# Editing a minibinder against a methyltransferase-like protein

The starting design is a 68-residue minibinder whose two helices lie against a methylated-DNA-protein-cysteine methyltransferase-like protein from Steroidobacteraceae.

Target: MARGKQGRRQAKTSSKKAKAKSSSTSAAKQSAAVTSANDIPGRILAAVRRIPRGKVCSYGDVADVAGLPRRARLVGTVLRQTPASRDLPWFRVINAGGRISFPAGSDAYKRQRSKLEAEGVVFIGGRVDLKKYGWPSREAELDELLWKMD

Starting design: SLKKIINFIMYKKKMKKLQLWFIREIFKFIKANGGKPPEEDFREFLKELTKLYNKHKRRLKIHYIKNQ

A model of the two together, with the target as the first chain:
């Protein structure tokens, strides 16, 4: 269901013709918990699974959590290529402006928005307040940097 | 006094950490968007980041003053 939303928006709007590039690096033997440094798709999926219920994370922040700075497009590609997984909260991934990447009014947009609203995420003018719903919290990270430890 | 000197050095060190954090968040945002974030999204990001920067800048100044 949500799979079409990911595949359509992320791969086609931001990249060229990557449709035949199903990532062969998604080796079936590697789990997210024991993912090696070379299992790029596995690291991305593990980062997405960490997004808490009721929170959202931009593609770039997913890349940062996965230890892959500057690879936001790869996050989109991996999400689009991942089979429908009941354990993957793909719908919690949005763009850096706090918006769903699908066109407003599309079926994919409506489904992702419905899933987020069911988790208590509020949209105002089609945008999510990343101060309130963003993960990882920039404020919590900054508090730790300045106040908790050296 | 020595205490005042140490407090000033710690204050300056934390201010530098805050400034570097601000710059790093901007680069992370730009890079995460392929180097070309939509202008509206970047503007809103900067507004929110600047608010957070200014909040902690004030907190650092207050903390420094209280520990003089």
């Amino acid at each position: 269901m949500a799979r079409g939303k990911q595949g359509r928006r992320q791969a086609k709007t931001s990249s060229k013709k990557a449709k035949a590039k199903s990532s062969s690096t998604s080796a079936a033997k590697q789990s997210a918990a024991v993912t090696s440094a070379n299992d790029i798709p596995g690291r991305i999926l593990a980062a997405v699974r960490r997004i808490p219920r009721g929170k959202v994370c931009s593609y770039g922040d997913v890349a940062d959590v996965a230890g892959l700075p500057r690879r936001a497009r790869l996050v989109g590609t991996v999400l689009r290529q991942t089979p429908a997984s009941r354990d993957l909260p793909w719908f919690r991934v949005i763009n850096a402006g706090g918006r769903i990447s699908f066109p407003a009014g599309s079926d994919a947009y409506k489904r992702q928005r419905s899933k987020l609203e069911a988790e208590g995420v509020v949209f105002i003018g089609g945008r999510v307040d990343l101060k309130k719903y963003g993960w990882p919290s920039r404020e919590a990270e900054l508090d730790e940097l300045l106040w908790k430890m050296d | 006094s020595l205490k005042k000197i140490i407090n000033f050095i710690m204050y300056k060190k934390k201010m530098k950490k805050l400034q570097l954090w601000f710059i790093r968040e901007i680069f992370k945002f730009i890079k995460a968007n392929g180097g070309k974030p939509p202008e509206e999204d970047f503007r809103e990001f900067l507004k929110e980041l600047t608010k957070l920067y200014n909040k902690h800048k004030r907190r650092l100044k207050i903390h420094y003053i209280k520990n003089q």

On the binder's first helix, K17, L18 and W21 cover a hydrophobic patch formed by target L142, L145 and L146. Binder K14 hydrogen-bonds to the backbone of target L146, and binder E25 pairs with target R138. On the second helix, L52 lies against target R138, E139 and L142, while binder H56, R59, L60 and H63 gather around target W147.

All structures and binding changes here are computed, not measured. Each variant is made from, and compared with, the working design, meaning the best binder so far.

## F45Y and L52I

Q: Will the target be bound less tightly after F45Y and L52I?

A: No, about equally tightly in the prediction, and the working design stays. Isoleucine 52 only grazes target L142, giving up leucine's broader packing at little apparent cost. Either ring at position 45 just reaches target R138.

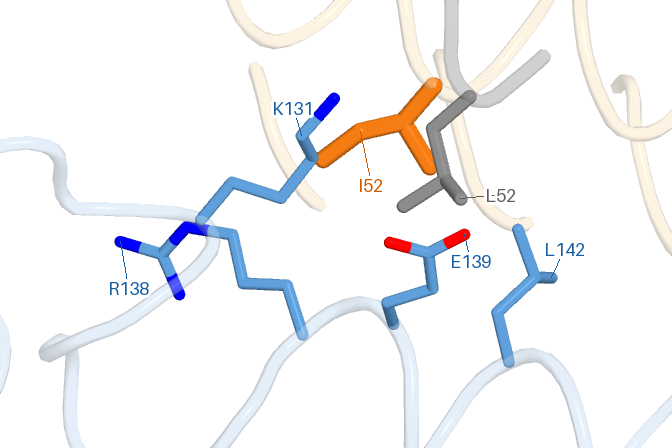
L52I, with the old side chain gray, the new one orange, and target K131, R138, E139 and L142 blue. Here and below, any dashes link polar atoms that lie close in one sampled model; the description keeps to bonds found in a majority of the models.

## A32M and L52K

Q: What happens to binding when the binder carries A32M and L52K?

A: Predicted binding deteriorates, and both edits are dropped. The variant cannot be placed reliably on the target. A32 has no lasting contact to lose, while lysine 52 may bring an unwelcome charge near target R138 and L142.

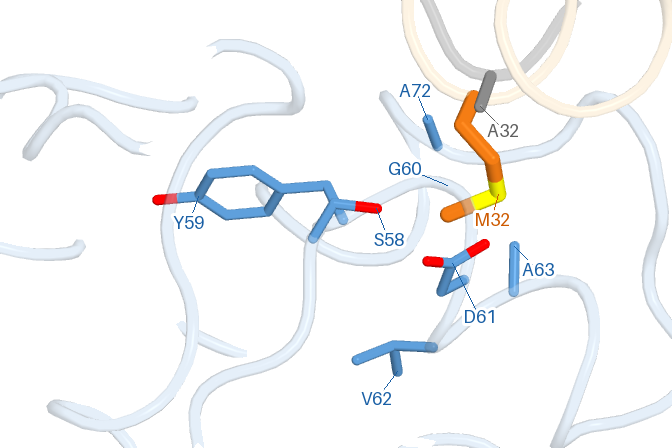
A32M overlaid on the earlier pose, near target Y59, G60 and D61.

## W21R and F29N

Q: How does binding shift, if at all, with W21R and F29N?

A: It is predicted to shift downward, so neither is kept. No dependable pose emerges. Binder W21 spans target R138, L142 and L145, where arginine would plausibly cover the leucines poorly and repel R138, though F29N may also contribute.

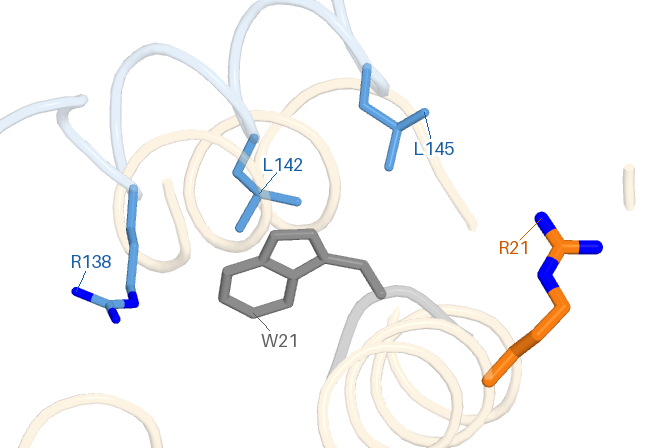
W21R overlaid on the earlier pose, with target R138, L142 and L145.

## M10G, E40L and R59D

Q: Do M10G, E40L and R59D strengthen binding?

A: No, modelled binding weakens, and they are discarded. The pose is uncertain, but aspartate 59 would face target D143 with a like charge where arginine makes a salt bridge. Glycine 10 could also loosen the first helix.

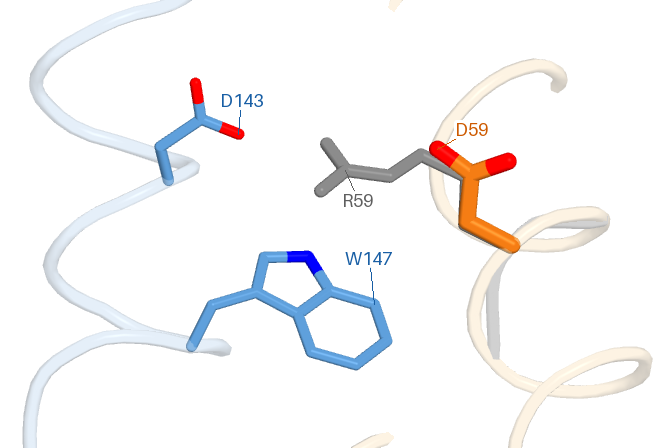
R59D overlaid on the earlier pose, with target D143 and W147.

## E25V, E48Q and L60F

Q: Will the target be bound less tightly after E25V, E48Q and L60F?

A: Yes, less tightly by prediction, and the working design stands. Valine 25 cannot keep the salt bridge to target R138, and phenylalanine 60 may crowd target W147. Without a trustworthy pose, the cause remains open.

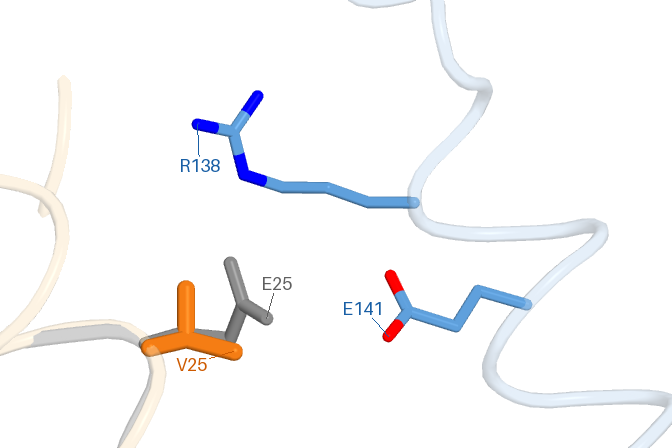
E25V overlaid on the earlier pose, with target R138 and E141.

## E40K and R59K

Q: What happens to binding with E40K and R59K?

A: Predicted binding stays about level, and neither is adopted. Lysine 59 loses the packing against target W147 but keeps the salt bridge to target D143, suggesting that charge matters most here. Lysine 40 comes near the like charge of target R99.

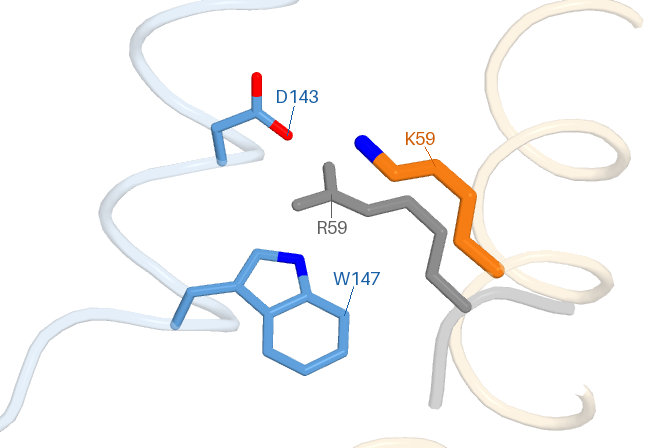
R59K beside target D143 and W147.

## R24K and H56Q

Q: How does binding shift, if at all, with R24K and H56Q?

A: It shifts upward in the prediction, and this becomes the working design. Position 24, previously unengaged, forms a salt bridge to target E141, and binder K28 gains one to target D61. Glutamine 56 keeps histidine's contacts with target L142, L146 and W147 but loses the hydrogen bond to D143, and binder L18 leaves target L142. The new charge pairs may outweigh these losses, though neither edit is tested alone.

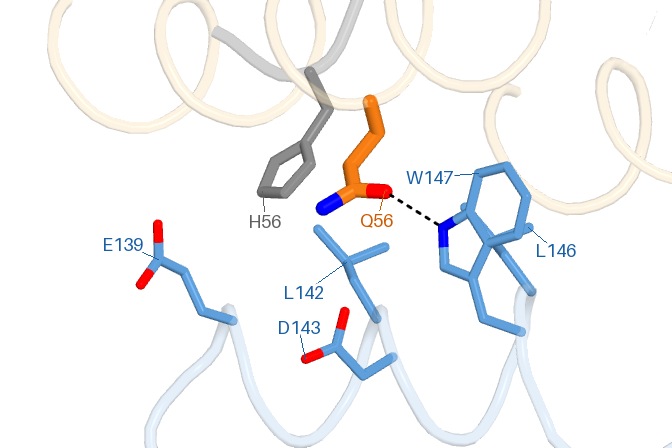
H56Q among target E139, L142, D143, L146 and W147.

## K17W and D41W

Q: Do K17W and D41W strengthen binding?

A: No, computed binding gets weaker, and both are left behind. The variant has no reliable placement. Bulky rings may disturb binder K17's fit against target L145, and tryptophan cannot replace binder D41's salt bridge to target R99.

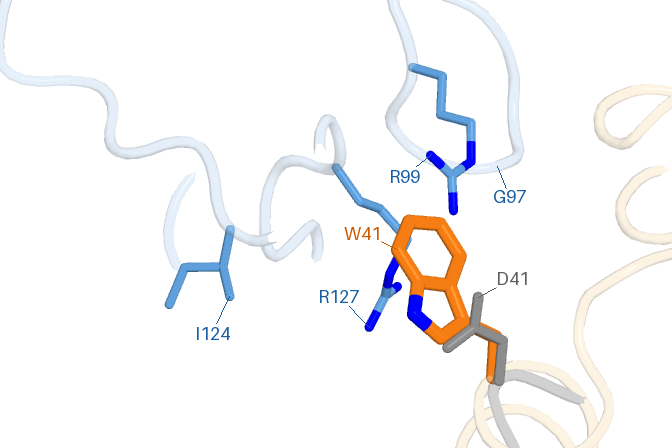
D41W overlaid on the earlier pose, near target G97, R99 and R127.

## W21L, F29L and F45Q

Q: Will the target be held less tightly after W21L, F29L and F45Q?

A: Yes, a looser hold is predicted, so none carries forward. The pose is doubtful, but leucine 21 probably covers less of target R138, L142 and L145 than tryptophan does. The ring of binder F29, which rests against target G97, also goes.

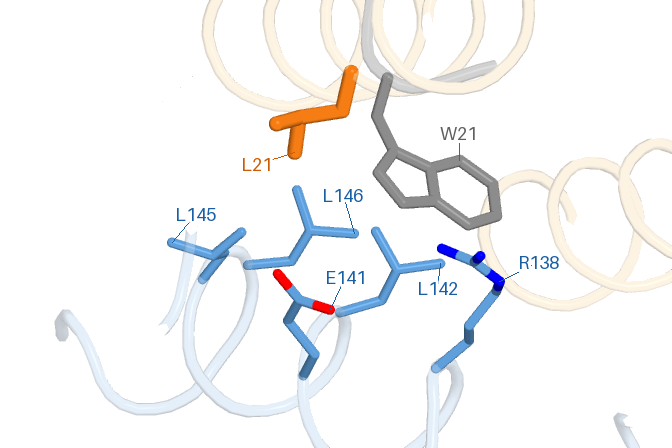
W21L with target R138, E141, L142, L145 and L146.

## E25I, A32Y and F45E

Q: What happens to binding with E25I, A32Y and F45E?

A: Predicted binding improves greatly, and all three enter the working design. Isoleucine 25 trades a salt bridge with target R138 for packing against it, and removes a negative charge near target D61 and E141. Tyrosine 32 settles against target N95, whereas alanine only skims target A96. Glutamate 45 lightly meets target R127 and L130, and binder W21 gains a hydrogen bond to target E141. Less repulsion and wider coverage are plausible reasons, but the credit cannot be divided.

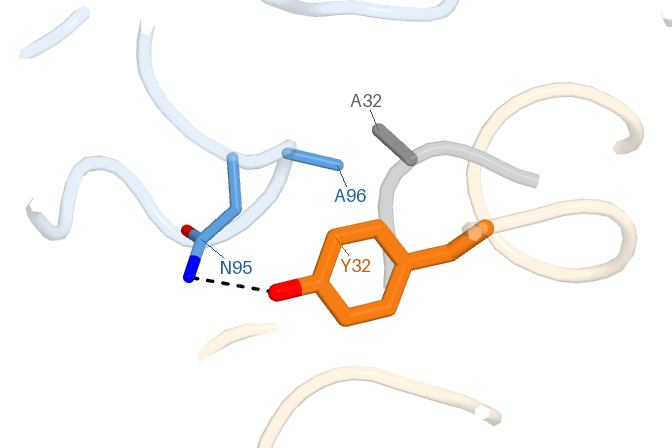
A32Y near target N95 and A96, with the old binder overlaid on the new pose.

## K24R, K31E and E45F

Q: How does binding shift, if at all, with K24R, K31E and E45F?

A: It falls sharply in the prediction, and the edits are rejected. Position 24 still pairs with target D64, position 31 still brushes target R70, and position 45 merely moves its faint contact to target A96. These contacts do not explain the loss.

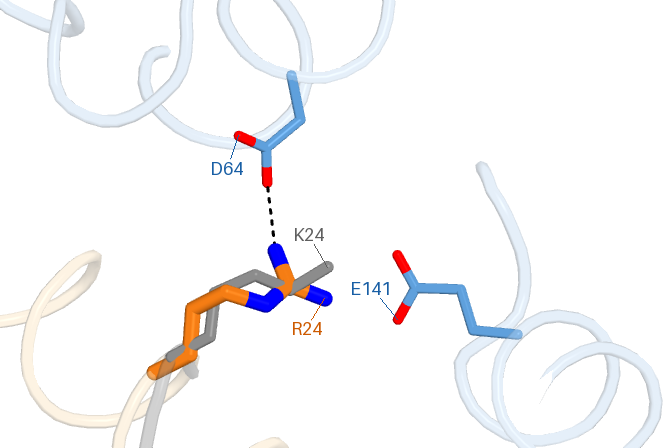
K24R with target D64 and E141.

## K16R and E40K

Q: Do K16R and E40K strengthen binding?

A: No, modelled binding is far weaker, and neither is retained. Neither position holds the target before or after. Binder K28 and F29 lose their packing against target G60 and A96, respectively, so the effect may be indirect.

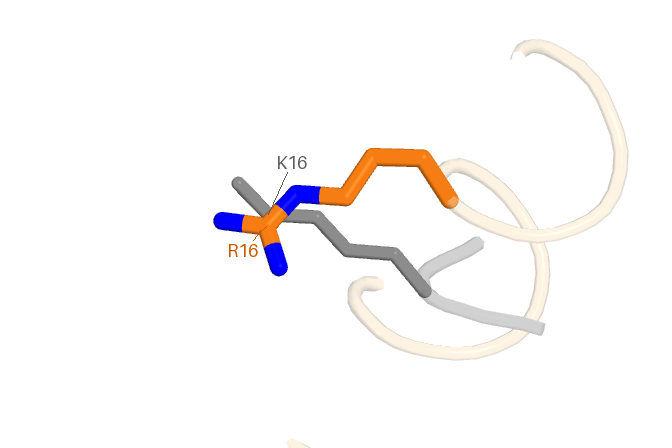
K16R, with no target residue near enough to draw.

## Y32K and D41E

Q: Will the target be bound less tightly after Y32K and D41E?

A: Yes, much less tightly by prediction, and the working design stays. Lysine 32 gives up tyrosine's contact with target N95 and scarcely reaches A96. Glutamate 41 loses aspartate's salt bridges to target R99 and R127 despite having the same charge. New pairs elsewhere, including binder E45 with target R138, apparently cannot compensate.

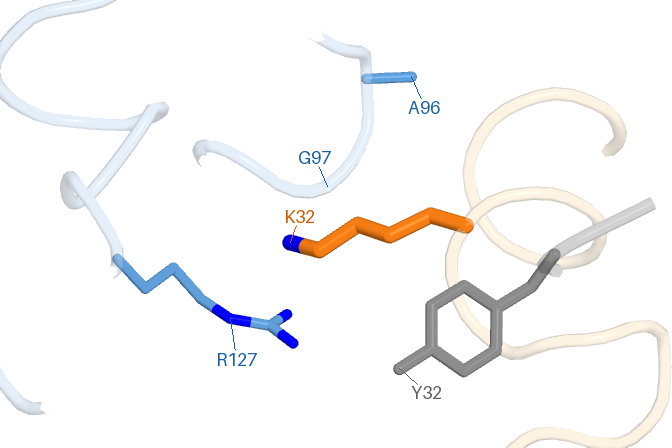
Y32K near target A96, G97 and R127, with the old binder overlaid on the new pose.

## K61F and K66I

Q: What happens to binding with K61F and K66I?

A: It is expected to stay about level, and the edits are not taken up. Neither position engages the target, whether charged or hydrophobic, which fits the lack of change.

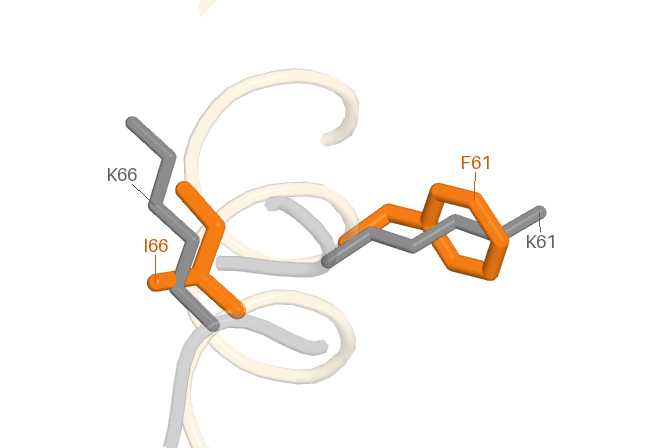
K61F and K66I, with no target residue near enough to draw.

## K16R and F27K

Q: How does binding shift, if at all, with K16R and F27K?

A: Predicted binding drops steeply, and both are set aside. Neither position has a lasting target contact, but binder K24 loses its salt bridge to target D64. K16R has now accompanied two large losses, which makes it suspect without isolating it.

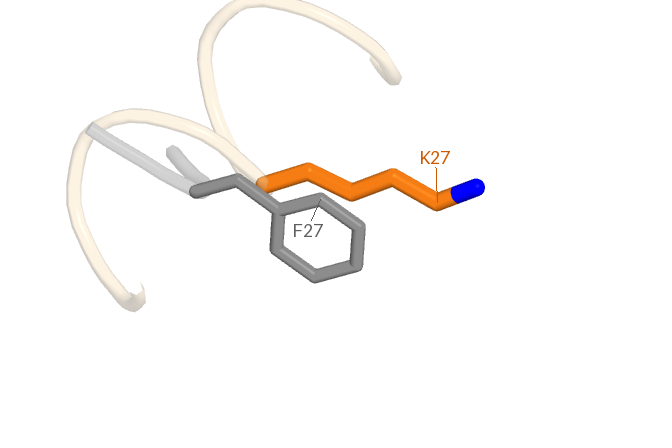
F27K, with no target residue near enough to draw.

## P38S and K66I

Q: Do P38S and K66I strengthen binding?

A: Yes, computed binding strengthens, and this becomes the working design. Neither residue contacts the target, but the pose shifts. Binder K24 pairs with target E141, and binder K31 and Y32 settle against target A96 and G97, while binder I25 and K28 lose some contacts. Replacing the loop's rigid proline may let the helices reseat. K66I made little difference alongside K61F, which points tentatively to P38S.

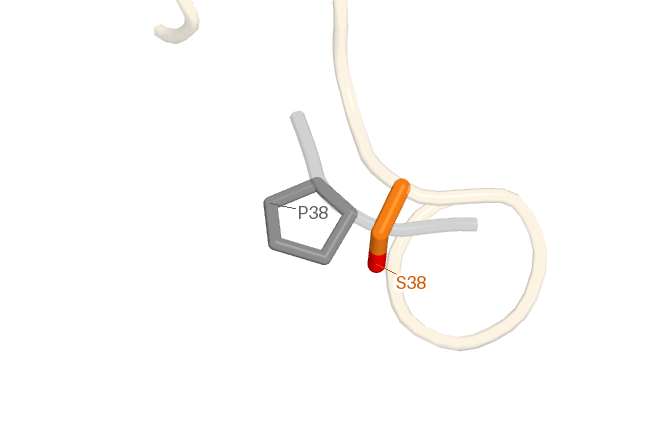
P38S, with the old binder overlaid on the new pose and no target residue near enough to draw.

## K14S, L18A and I25L

Q: Will the target be bound less tightly after K14S, L18A and I25L?

A: Yes, less tightly in the prediction, so none is kept. Serine 14 loses lysine's hydrogen bond to the backbone of target L146, although alanine 18 still meets that leucine. Leucine 25 lies closer against target R138, but binder W21 leaves target L145. Thinner coverage of the leucine patch may be the cause.

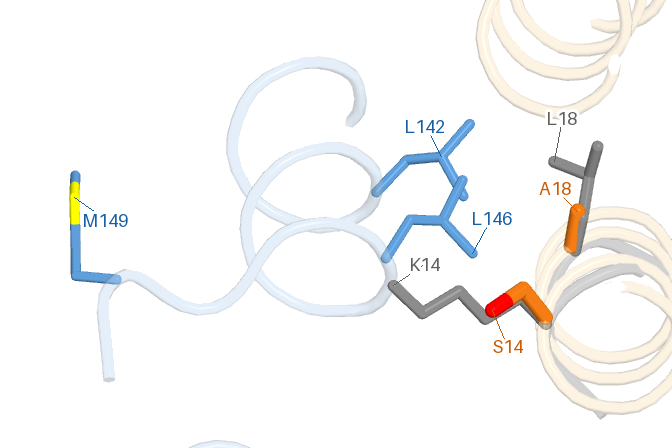
K14S and L18A with target L142, L146 and M149.

## Y32A and Q56F

Q: What happens to binding with Y32A and Q56F?

A: Modelled binding deteriorates greatly, and both are dropped. Binder Y32 nestles against target G97, G98, R127 and L130 and hydrogen-bonds to the backbone of V128, whereas alanine keeps only glancing contacts. Phenylalanine 56 packs more widely, reaching target E139 and D143, but loses the hydrogen bond to W147. Either loss could matter.

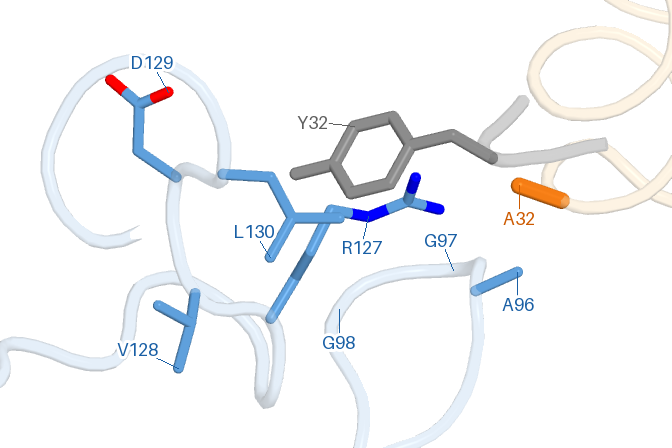
Y32A near target G97, G98, R127, V128 and L130.

## E48Y and H63P

Q: How does binding shift, if at all, with E48Y and H63P?

A: It is predicted to shift downward, and the working design stands. Tyrosine 48 forfeits the salt bridge to target K131, and binder K24 and E45 lose theirs to target E141 and R138, though binder K28 gains one to target D64. Proline 63 still meets target W147 but may strain its own helix.

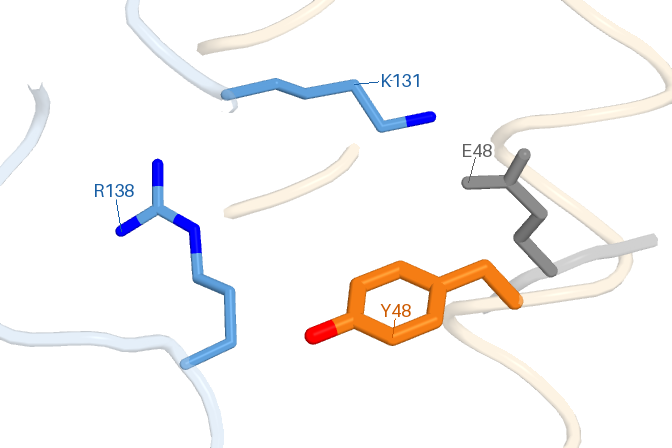
E48Y with target K131 and R138.

## The resulting design

The best design overall carries R24K, E25I, A32Y, P38S, F45E, H56Q and K66I. It is predicted to bind far better than the start, with a confidently modelled interface.

Final design: SLKKIINFIMYKKKMKKLQLWFIKIIFKFIKYNGGKPSEEDFREELKELTKLYNKQKRRLKIHYIINQ

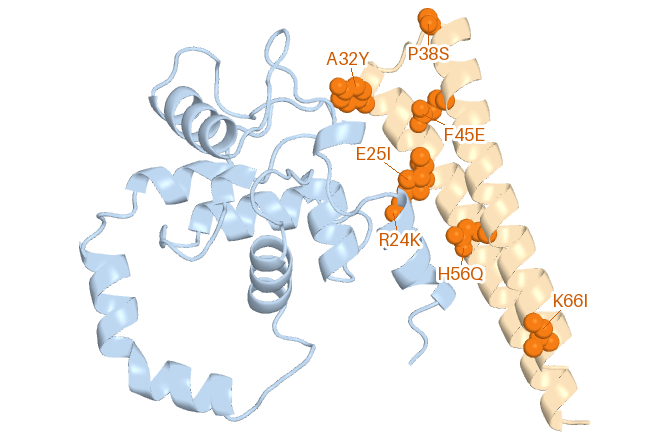
The final complex, with the target pale blue, the binder pale orange, and side chains that differ from the start as orange spheres.

## What this target wants

The predictions favor a binder that covers target L142, L145 and L146 with a large aromatic residue at position 21, supported by leucine at 18 and long lysines at 14 and 17. Around target W147, they favor a hydrogen-bonding glutamine at binder position 56 and packing from 60 and 63, with a positive charge at 59 facing target D143. Tyrosine at 32 supplies another anchor, beside target G97 and V128.

Around these anchors, the favored charges complement the target's. Binder lysines 24 and 28 face target D61, D64 and E141, and binder glutamates 45 and 48 face target K131 and R138. Position 25, close to target acids, is uncharged in the best design.

The predictions argue against shrinking or charging positions 21 and 32, shortening 14, reversing the charge at 59, placing lysine at 52, and removing the acids at 45 and 48. Because edits come in groups, these are inferences. Positions without target contacts also deserve care, since variants edited only there can raise or sharply lower predicted binding.